# Designing a minibinder for an MmcQ/YjbR family protein

Our target is an MmcQ/YjbR family DNA-binding protein from Bifidobacterium magnum.

Target sequence: MQPHFDTVSNMTTHTATRNGIIEYIGEHYSVDPEYLWKKYPDYAVFRHADNRKWFAIVMTVTAQQLHIAPDSIAGESVDIIDVKCDPDVNAALQGQPGFLPGYHMNHKNWITIMLDGRVPDEQIFELIDTSYDLTRR

Starting minibinder: MKKVSEETQEKLREIARRYKEEAKEKGEDFDTEGFAEEVADLLRGYGDRRAAIAVYEAFIDVGVFLDDAEDVVEKLIKKLN

Folding the sequences together gives this model.
Amino acid sequence: MQPHFDTVSNMTTHTATRNGIIEYIGEHYSVDPEYLWKKYPDYAVFRHADNRKWFAIVMTVTAQQLHIAPDSIAGESVDIIDVKCDPDVNAALQGQPGFLPGYHMNHKNWITIMLDGRVPDEQIFELIDTSYDLTRR
Amino acid sequence: MKKVSEETQEKLREIARRYKEEAKEKGEDFDTEGFAEEVADLLRGYGDRRAAIAVYEAFIDVGVFLDDAEDVVEKLIKKLN
Repeated sequence: MQPHFDTVSNMTTHTATRNGIIEYIGEHYSVDPEYLWKKYPDYAVFRHADNRKWFAIVMTVTAQQLHIAPDSIAGESVDIIDVKCDPDVNAALQGQPGFLPGYHMNHKNWITIMLDGRVPDEQIFELIDTSYDLTRR
Repeated sequence: MKKVSEETQEKLREIARRYKEEAKEKGEDFDTEGFAEEVADLLRGYGDRRAAIAVYEAFIDVGVFLDDAEDVVEKLIKKLN
């Protein structure tokens, strides 16, 4: 039996997990996740209360959907977050472990971060904070 | 408010796929104004939230950027109201 990344306990000491991010955003911004689709029930959208702009999306996807694994191991699940990112910072981060082009989002202005522990928690939270500020009016 | 039928959702996917293909062929951005104009009558009567969710789902399904979907929704709501 092969565990799903989502089933890995937070006891691995990484706090920037799906649940940790939901907690962080709720505590810091008073924003709860919205689950908009039956077809994609684990896509968690975070929007500003005032202007309704999206500043983060947490998704569970397959490595195949991210084009980071051969088809022979397709189906392994990966948690990711999309955040808005300054294009120069985004370009500098591309190629670093755990950073990917924005999944379902414009690749210049959005970055995808893998939530499997390879990116430091504090960096993920800082990028969430930056996205919140970039989408504020 | 009534839910968007699967038939309507499939029409949204078909239209989104066409606009995506046209944008790629022309080397242009996705025509969010044209898409919103074309689907307005199809989505009239569902309410703003359900219409927006249907557009987002179609764009996820066919691989159109969701930041284009936000732009479409803003334009669509103006056409519905």

However plausible they look, the structures and binding effects that follow are predictions, and none has been measured.

## Trial 1: F65L/E70G

We modify the binder through F65L/E70G, and its predicted affinity falls. The binder's Phe65 lies against target Met105, Asn106 and His107, whereas leucine reaches only Met105. Gly70 gives up glutamate's contact with target Trp54, including a backbone hydrogen bond. Binder Ala69 now touches Trp54, apparently too little to compensate. The starting sequence remains our working design.

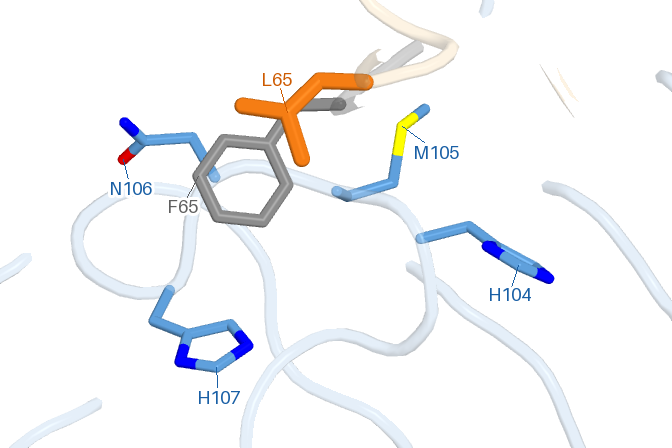
F65L beside target Met105, Asn106 and His107, with the old side chain gray, the new one orange and target residues blue. Throughout, dashed lines are the polar contacts of just the one model drawn; a bond that most other predictions lack is treated as absent in the text.

## Trial 2: E57R/L66T

Introduced into the binder, E57R/L66T gives a severely compromised predicted affinity, with no reliable placement on the target. Binder Glu57 normally touches target Trp37, while binder Leu66 nestles among target Trp54, His104 and Met105. Threonine may be too small and polar for that niche, and arginine may be repelled by target Lys39.

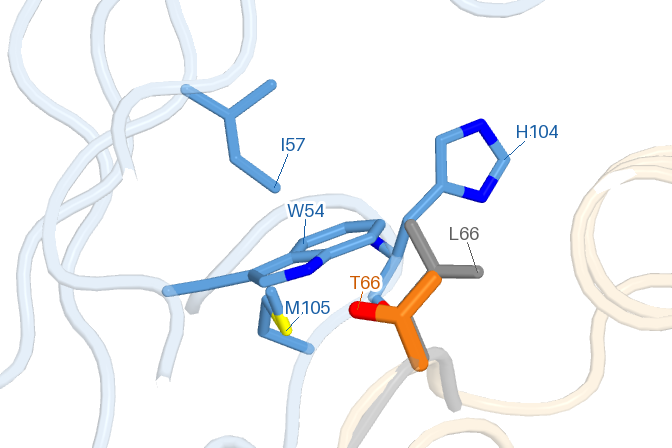
L66T, overlaid on the earlier pose, near target Trp54, His104 and Met105.

## Trial 3: D61L/V64Q

With D61L/V64Q in place, the target is predicted to be engaged far worse than by the working design. We have no trustworthy pose, so consider what is removed. Binder Asp61 forms a salt bridge with target Lys39 and a hydrogen bond with target Tyr40; leucine can make neither. Binder Val64 only grazes target His104.

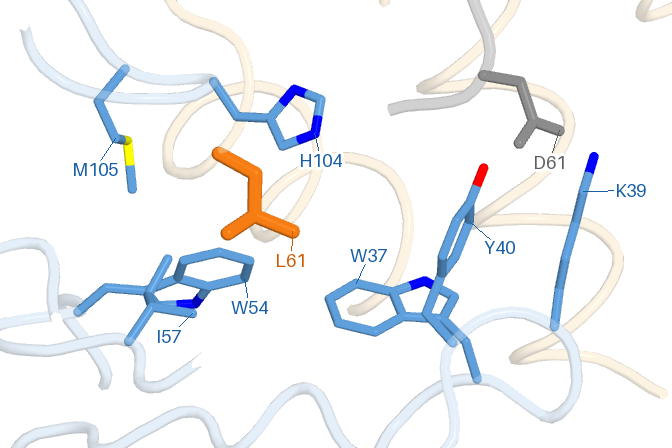
D61L, overlaid on the earlier pose, near target Lys39 and Tyr40.

## Trial 4: D67E/E70L

When we modify the binder through D67E/E70L, computed affinity drops steeply and the pose becomes uncertain. In binder helix 4, Asp67 hydrogen-bonds to the backbone of target Asn106, and Glu70 to that of target Trp54. A longer acid might overshoot the first site, and leucine's side chain cannot hydrogen-bond at the second.

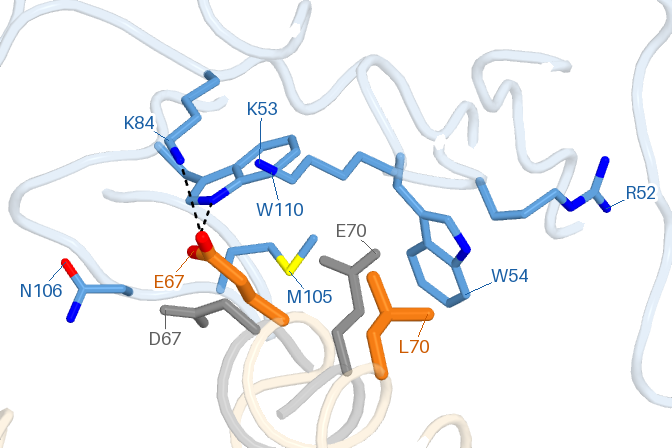
D67E/E70L near target Trp54, Met105 and Asn106.

## Trial 5: I53W/Y56I

Introducing I53W/Y56I badly compromises predicted affinity, and no convincing complex emerges. Binder Ile53 and Tyr56, both in helix 3, meet target Leu36 and Trp37, and the tyrosine also reaches target Trp54. Tryptophan may crowd this patch, while isoleucine offers it no polar group.

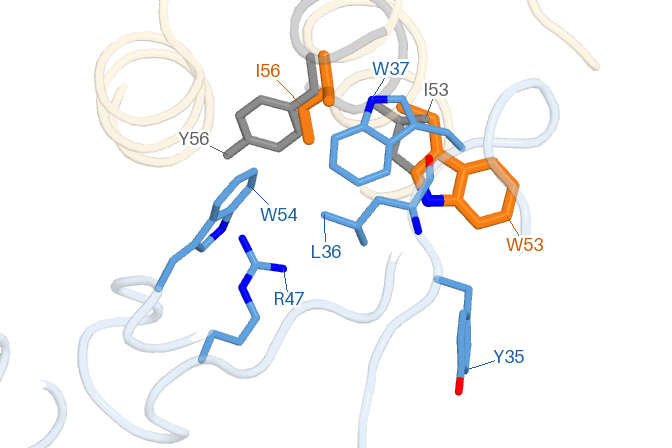
I53W/Y56I near target Leu36, Trp37 and Trp54.

## Trial 6: Y56W/D61W

With Y56W/D61W in place, modelled binding is much weaker, and we cannot place the binder with confidence. Binder position 56 gains bulk beside target Trp37 and Trp54, while position 61 loses the charge that pairs with target Lys39. Either substitution could be responsible.

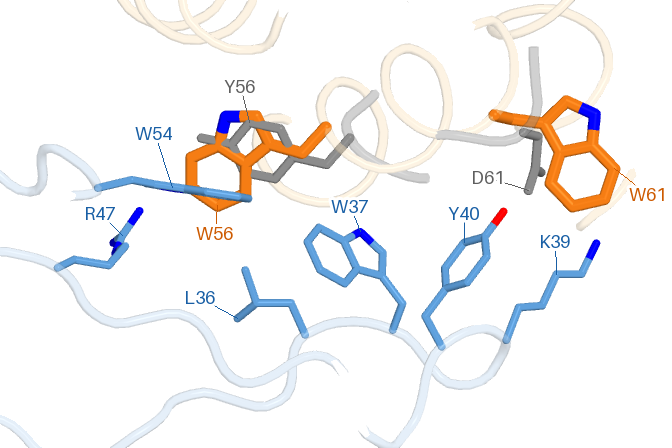
Y56W/D61W near target Trp37, Lys39, Tyr40 and Trp54.

## Trial 7: D61H/L66Q

Here the binder is modified through D61H/L66Q, and predicted affinity falls sharply, leaving no dependable pose. Histidine, usually neutral, is probably a poor stand-in for the acid facing target Lys39. Glutamine would put an amide where binder Leu66 offers a hydrophobic surface to target Trp54 and Met105.

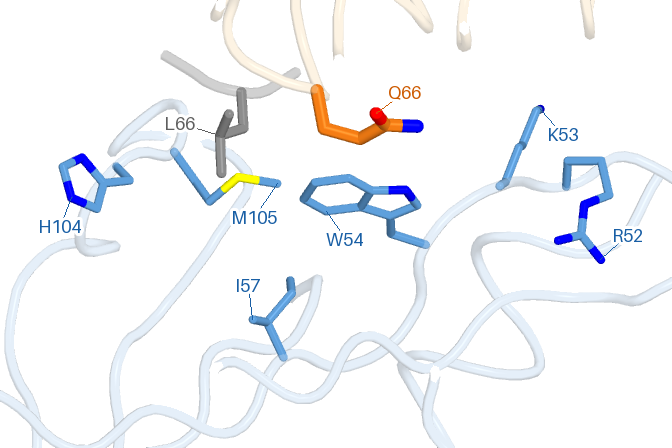
L66Q near target Trp54, His104 and Met105.

## Trial 8: F65P/D67L

Introduced together, F65P/D67L give a far lower computed affinity and an unresolved binding mode. Proline removes the ring that spans target Met105 to His107, and it restricts the binder's loop. Leucine removes the binder carboxylate beside the backbone of target Asn106. Both plausibly loosen the hold on the same target loop.

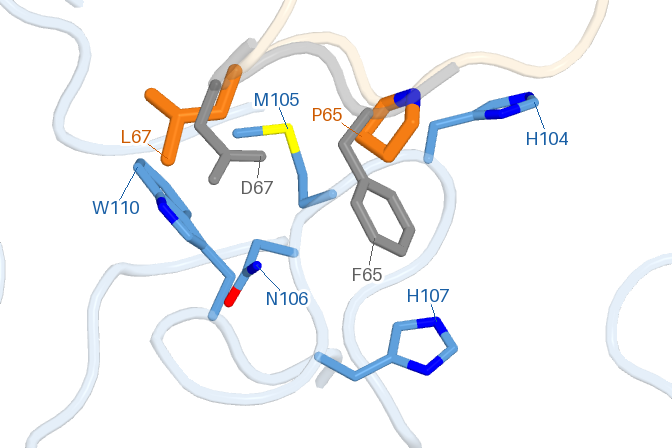
F65P/D67L near target Met105, Asn106 and His107.

## Trial 9: Y56T/E70Q

With Y56T/E70Q in place, the target is predicted to be engaged better than by the working design. Binder Thr56 covers less surface than tyrosine, letting go of target Leu36 and Trp54, but it touches target Trp37 and adds a hydrogen bond to it. Binder Gln70 stays against Trp54, without glutamate's hydrogen bond in this model. The new bond to Trp37 may outweigh the lost bulk, though we cannot separate the substitutions. We carry both forward.

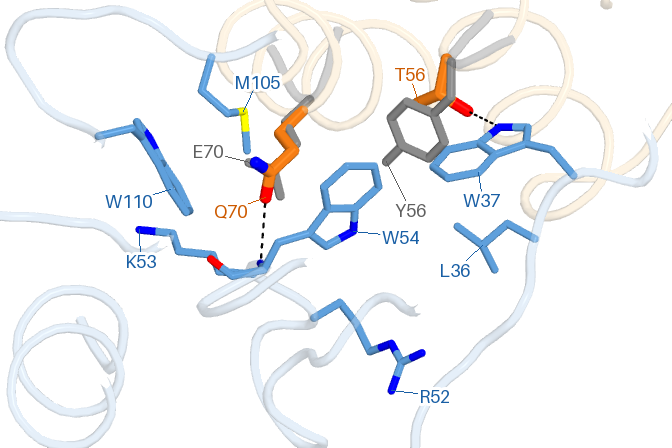
Y56T/E70Q near target Leu36, Trp37 and Trp54.

## Trial 10: T56S/E57V

We now modify the binder through T56S/E57V, and its predicted affinity falls a long way. Binder Ser56 keeps the hydrogen bond to target Trp37. Val57 still touches Trp37 but loses glutamate's contact with target Lys39, and binder Arg13 no longer sits near that like charge. These modest shifts do not explain so large a drop; the low helix propensity of serine and valine might contribute.

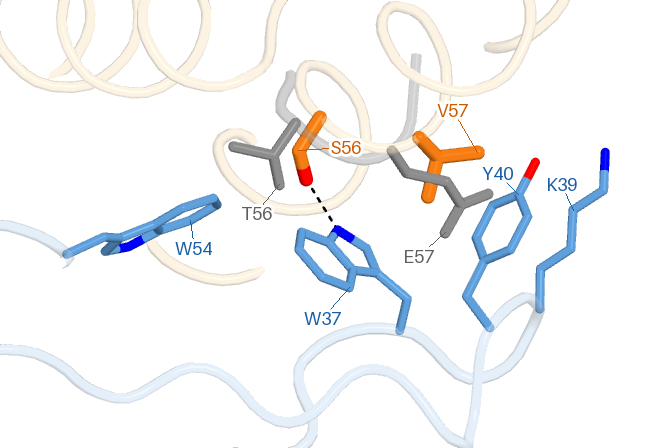
T56S/E57V near target Trp37, Lys39 and Tyr40.

## Trial 11: T56Q/Q70E

Introduced into the binder, T56Q/Q70E leaves predicted affinity roughly conserved. Binder Gln56 also hydrogen-bonds to target Trp37 and extends to target Trp54, while Glu70 makes no lasting contact. A gain and a loss may be cancelling. We keep Thr56 and Gln70.

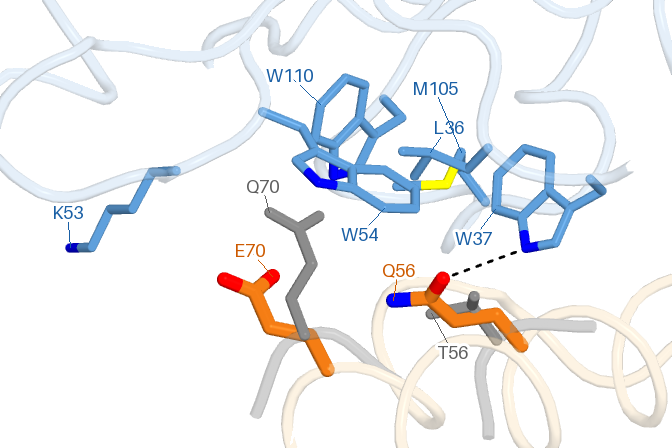
T56Q/Q70E near target Trp37 and Trp54.

## Trial 12: I53Y/D67N

With I53Y/D67N in place, expected binding is far poorer, and the pose is unreliable. Binder Ile53 by now only brushes target Leu36 and Trp37, so a ring there has little contact to preserve, though it might clash. Asparagine keeps the size of binder Asp67 but could be a weaker hydrogen-bond acceptor for the backbone of target Asn106.

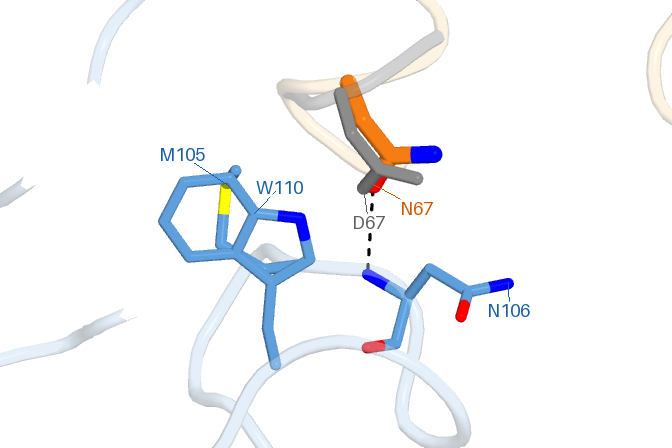
D67N near target Met105 and Asn106.

## Trial 13: L66Y/Q70F

Modifying the binder through L66Y/Q70F sends predicted affinity sharply down, without a credible complex. Both binder positions adjoin target Trp54, and aromatic rings may overfill that space. Displacing position 66 could also break its backbone-to-backbone hydrogen bond with target His104.

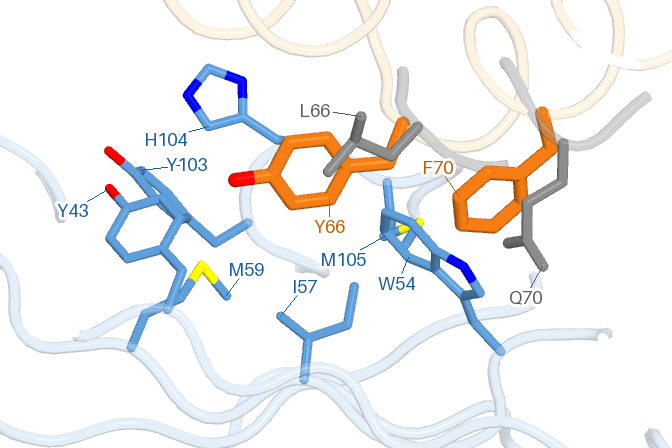
L66Y/Q70F near target Trp54, His104 and Met105.

## Trial 14: I60E/D61W

Introducing I60E/D61W heavily compromises computed affinity, and the binder finds no secure placement. Binder Ile60 sits among the rings of target Trp37, Tyr40, Tyr43 and His104, where burying a carboxylate is likely to be costly. Tryptophan at binder position 61 again removes the partner of target Lys39.

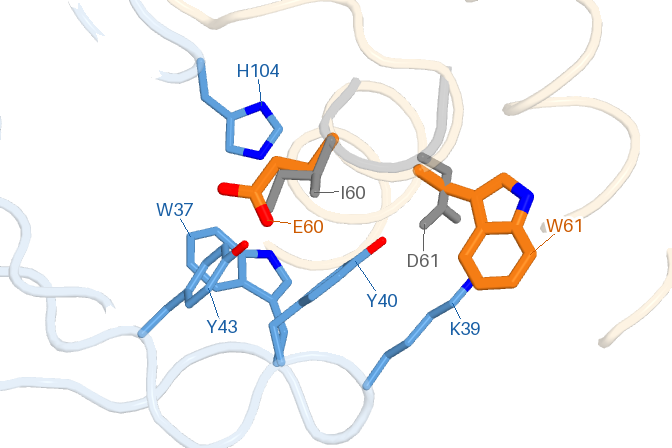
I60E/D61W, overlaid on the earlier pose, near target Trp37, Lys39, Tyr40, Tyr43 and His104.

## Trial 15: E57F/F65H

With E57F/F65H in place, the target is predicted to be engaged much more weakly, and the geometry is in doubt. Phenylalanine may be too bulky where binder Glu57 meets target Trp37 and Lys39. Histidine keeps a ring at binder position 65, but a smaller, more polar one that may cover target Met105 to His107 less well.

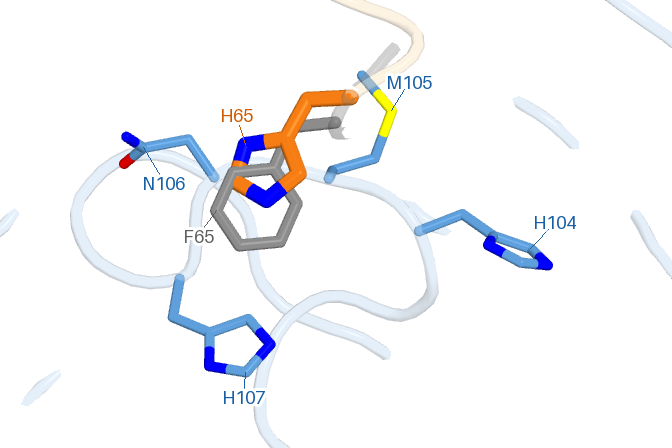
F65H near target Met105, Asn106 and His107.

## Trial 16: I60L/D61E

The binder is next modified through I60L/D61E, and its predicted affinity rises. Binder Leu60 touches the same target rings as isoleucine. Glu61 keeps the salt bridge to target Lys39 and rests against target Tyr40 in place of hydrogen-bonding to it. Binder Glu57 now also pairs with Lys39. Preserving the chemistry while adjusting shape and reach seems to improve the fit, and both substitutions join the working design.

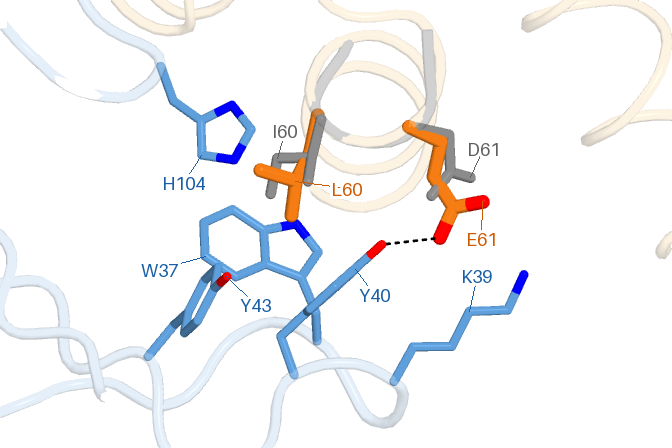
I60L/D61E near target Trp37, Lys39, Tyr40, Tyr43 and His104.

## Trial 17: E57I/D67E

Introduced into the binder, E57I/D67E gives a greatly reduced predicted affinity and no pose we can trust. Isoleucine forfeits binder Glu57's salt bridge with target Lys39, and it branches close to the backbone, which may fit poorly here. As in trial 4, lengthening binder Asp67 may disturb its hydrogen bond to target Asn106.

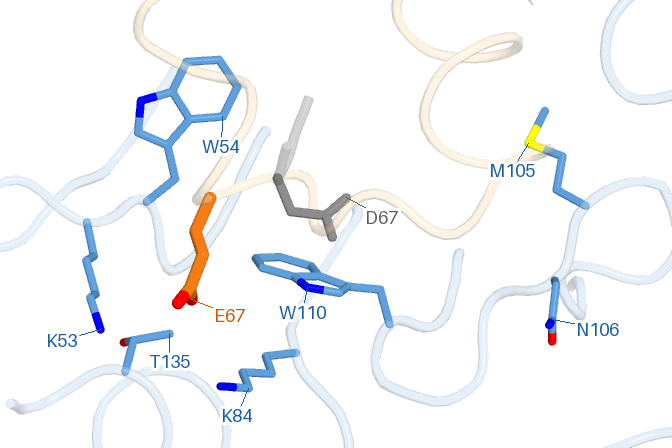
D67E near target Met105 and Asn106.

## Trial 18: R13K/F65I

With R13K/F65I in place, modelled binding is far worse than for the working design. Binder Lys13, like arginine, leaves a positive charge near target Lys39. Ile65 touches target Met105 and Asn106 but misses His107. Binder Asp67 loses Met105 and its hydrogen bond to Asn106, and binder Thr56 loses a contact with target Trp54. New contacts, from binder Ile53 to target Leu36 and binder Glu61 to Lys39, apparently cannot compensate. The ring at position 65 may help seat its neighbours.

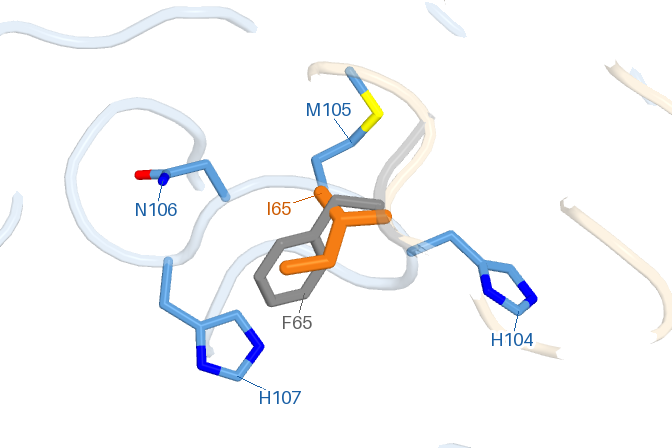
F65I near target Met105, Asn106 and His107.

## Trial 19: E57L/F65Y

We modify the binder through E57L/F65Y, and its predicted affinity rises. Binder Leu57 gives up the salt bridge with target Lys39 but lies against target Trp37 and Tyr40, while binder Glu61 loses touch with Tyr40. Tyr65 preserves the ring's contacts with target Met105, Asn106 and His107. So the acid at position 57 is dispensable, and leucine may suit this helical site better than valine, isoleucine or larger residues. We keep both substitutions, without knowing which contributes more.

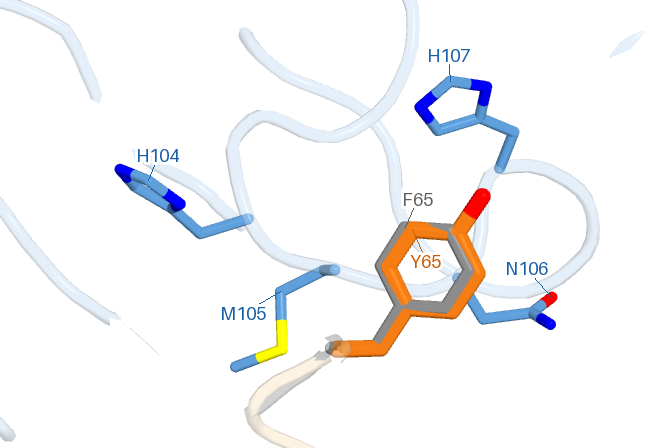
F65Y near target Met105, Asn106 and His107.

## What the predictions favor

Our best design comes from trial 19 and carries Y56T/E57L/I60L/D61E/F65Y/E70Q. It is predicted to bind far better than the starting design, with a confidently modelled interface.

Final sequence: MKKVSEETQEKLREIARRYKEEAKEKGEDFDTEGFAEEVADLLRGYGDRRAAIAVTLAFLEVGVYLDDAQDVVEKLIKKLN

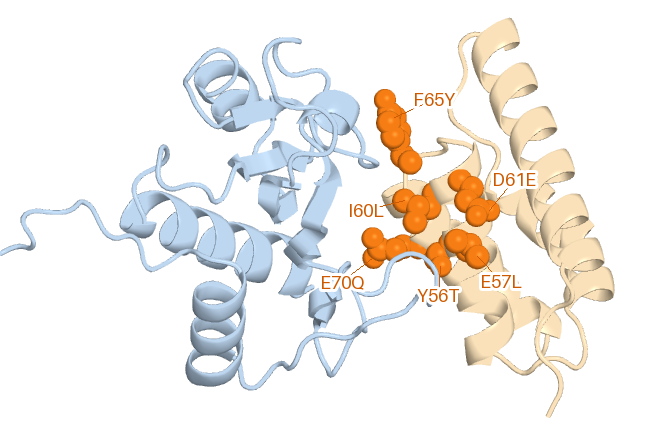
The whole final complex, with the target pale blue, the binder pale orange and side chains that differ from the start as orange spheres.

Because substitutions always come in pairs, each preference is an inference. On binder helix 3, the predictions favor threonine, or perhaps glutamine, at position 56 to hydrogen-bond with target Trp37, although serine shows that this bond is no guarantee. They favor leucines at 57 and 60 against the aromatic patch around target Trp37 and Tyr40, and an acid at 61 for target Lys39.

In the binder's following loop and helix 4, they favor phenylalanine or tyrosine at 65, across target Met105 to His107. Leu66 fits among target Trp54, His104 and Met105, and Asp67 meets the backbone of target Asn106; every variant replacing either fares far worse. Glutamine suits position 70, where the final model shows it touching target Trp54 and hydrogen-bonding to its backbone.

The predictions argue against large rings at binder positions 53, 57, 61, 66 and 70, tryptophan at 56, and charge at 60. They also discourage losing the acid at 61 or the six-membered ring at 65. Overall, this target appears to want compact hydrophobic side chains against its own rings, held in register by precisely placed polar groups.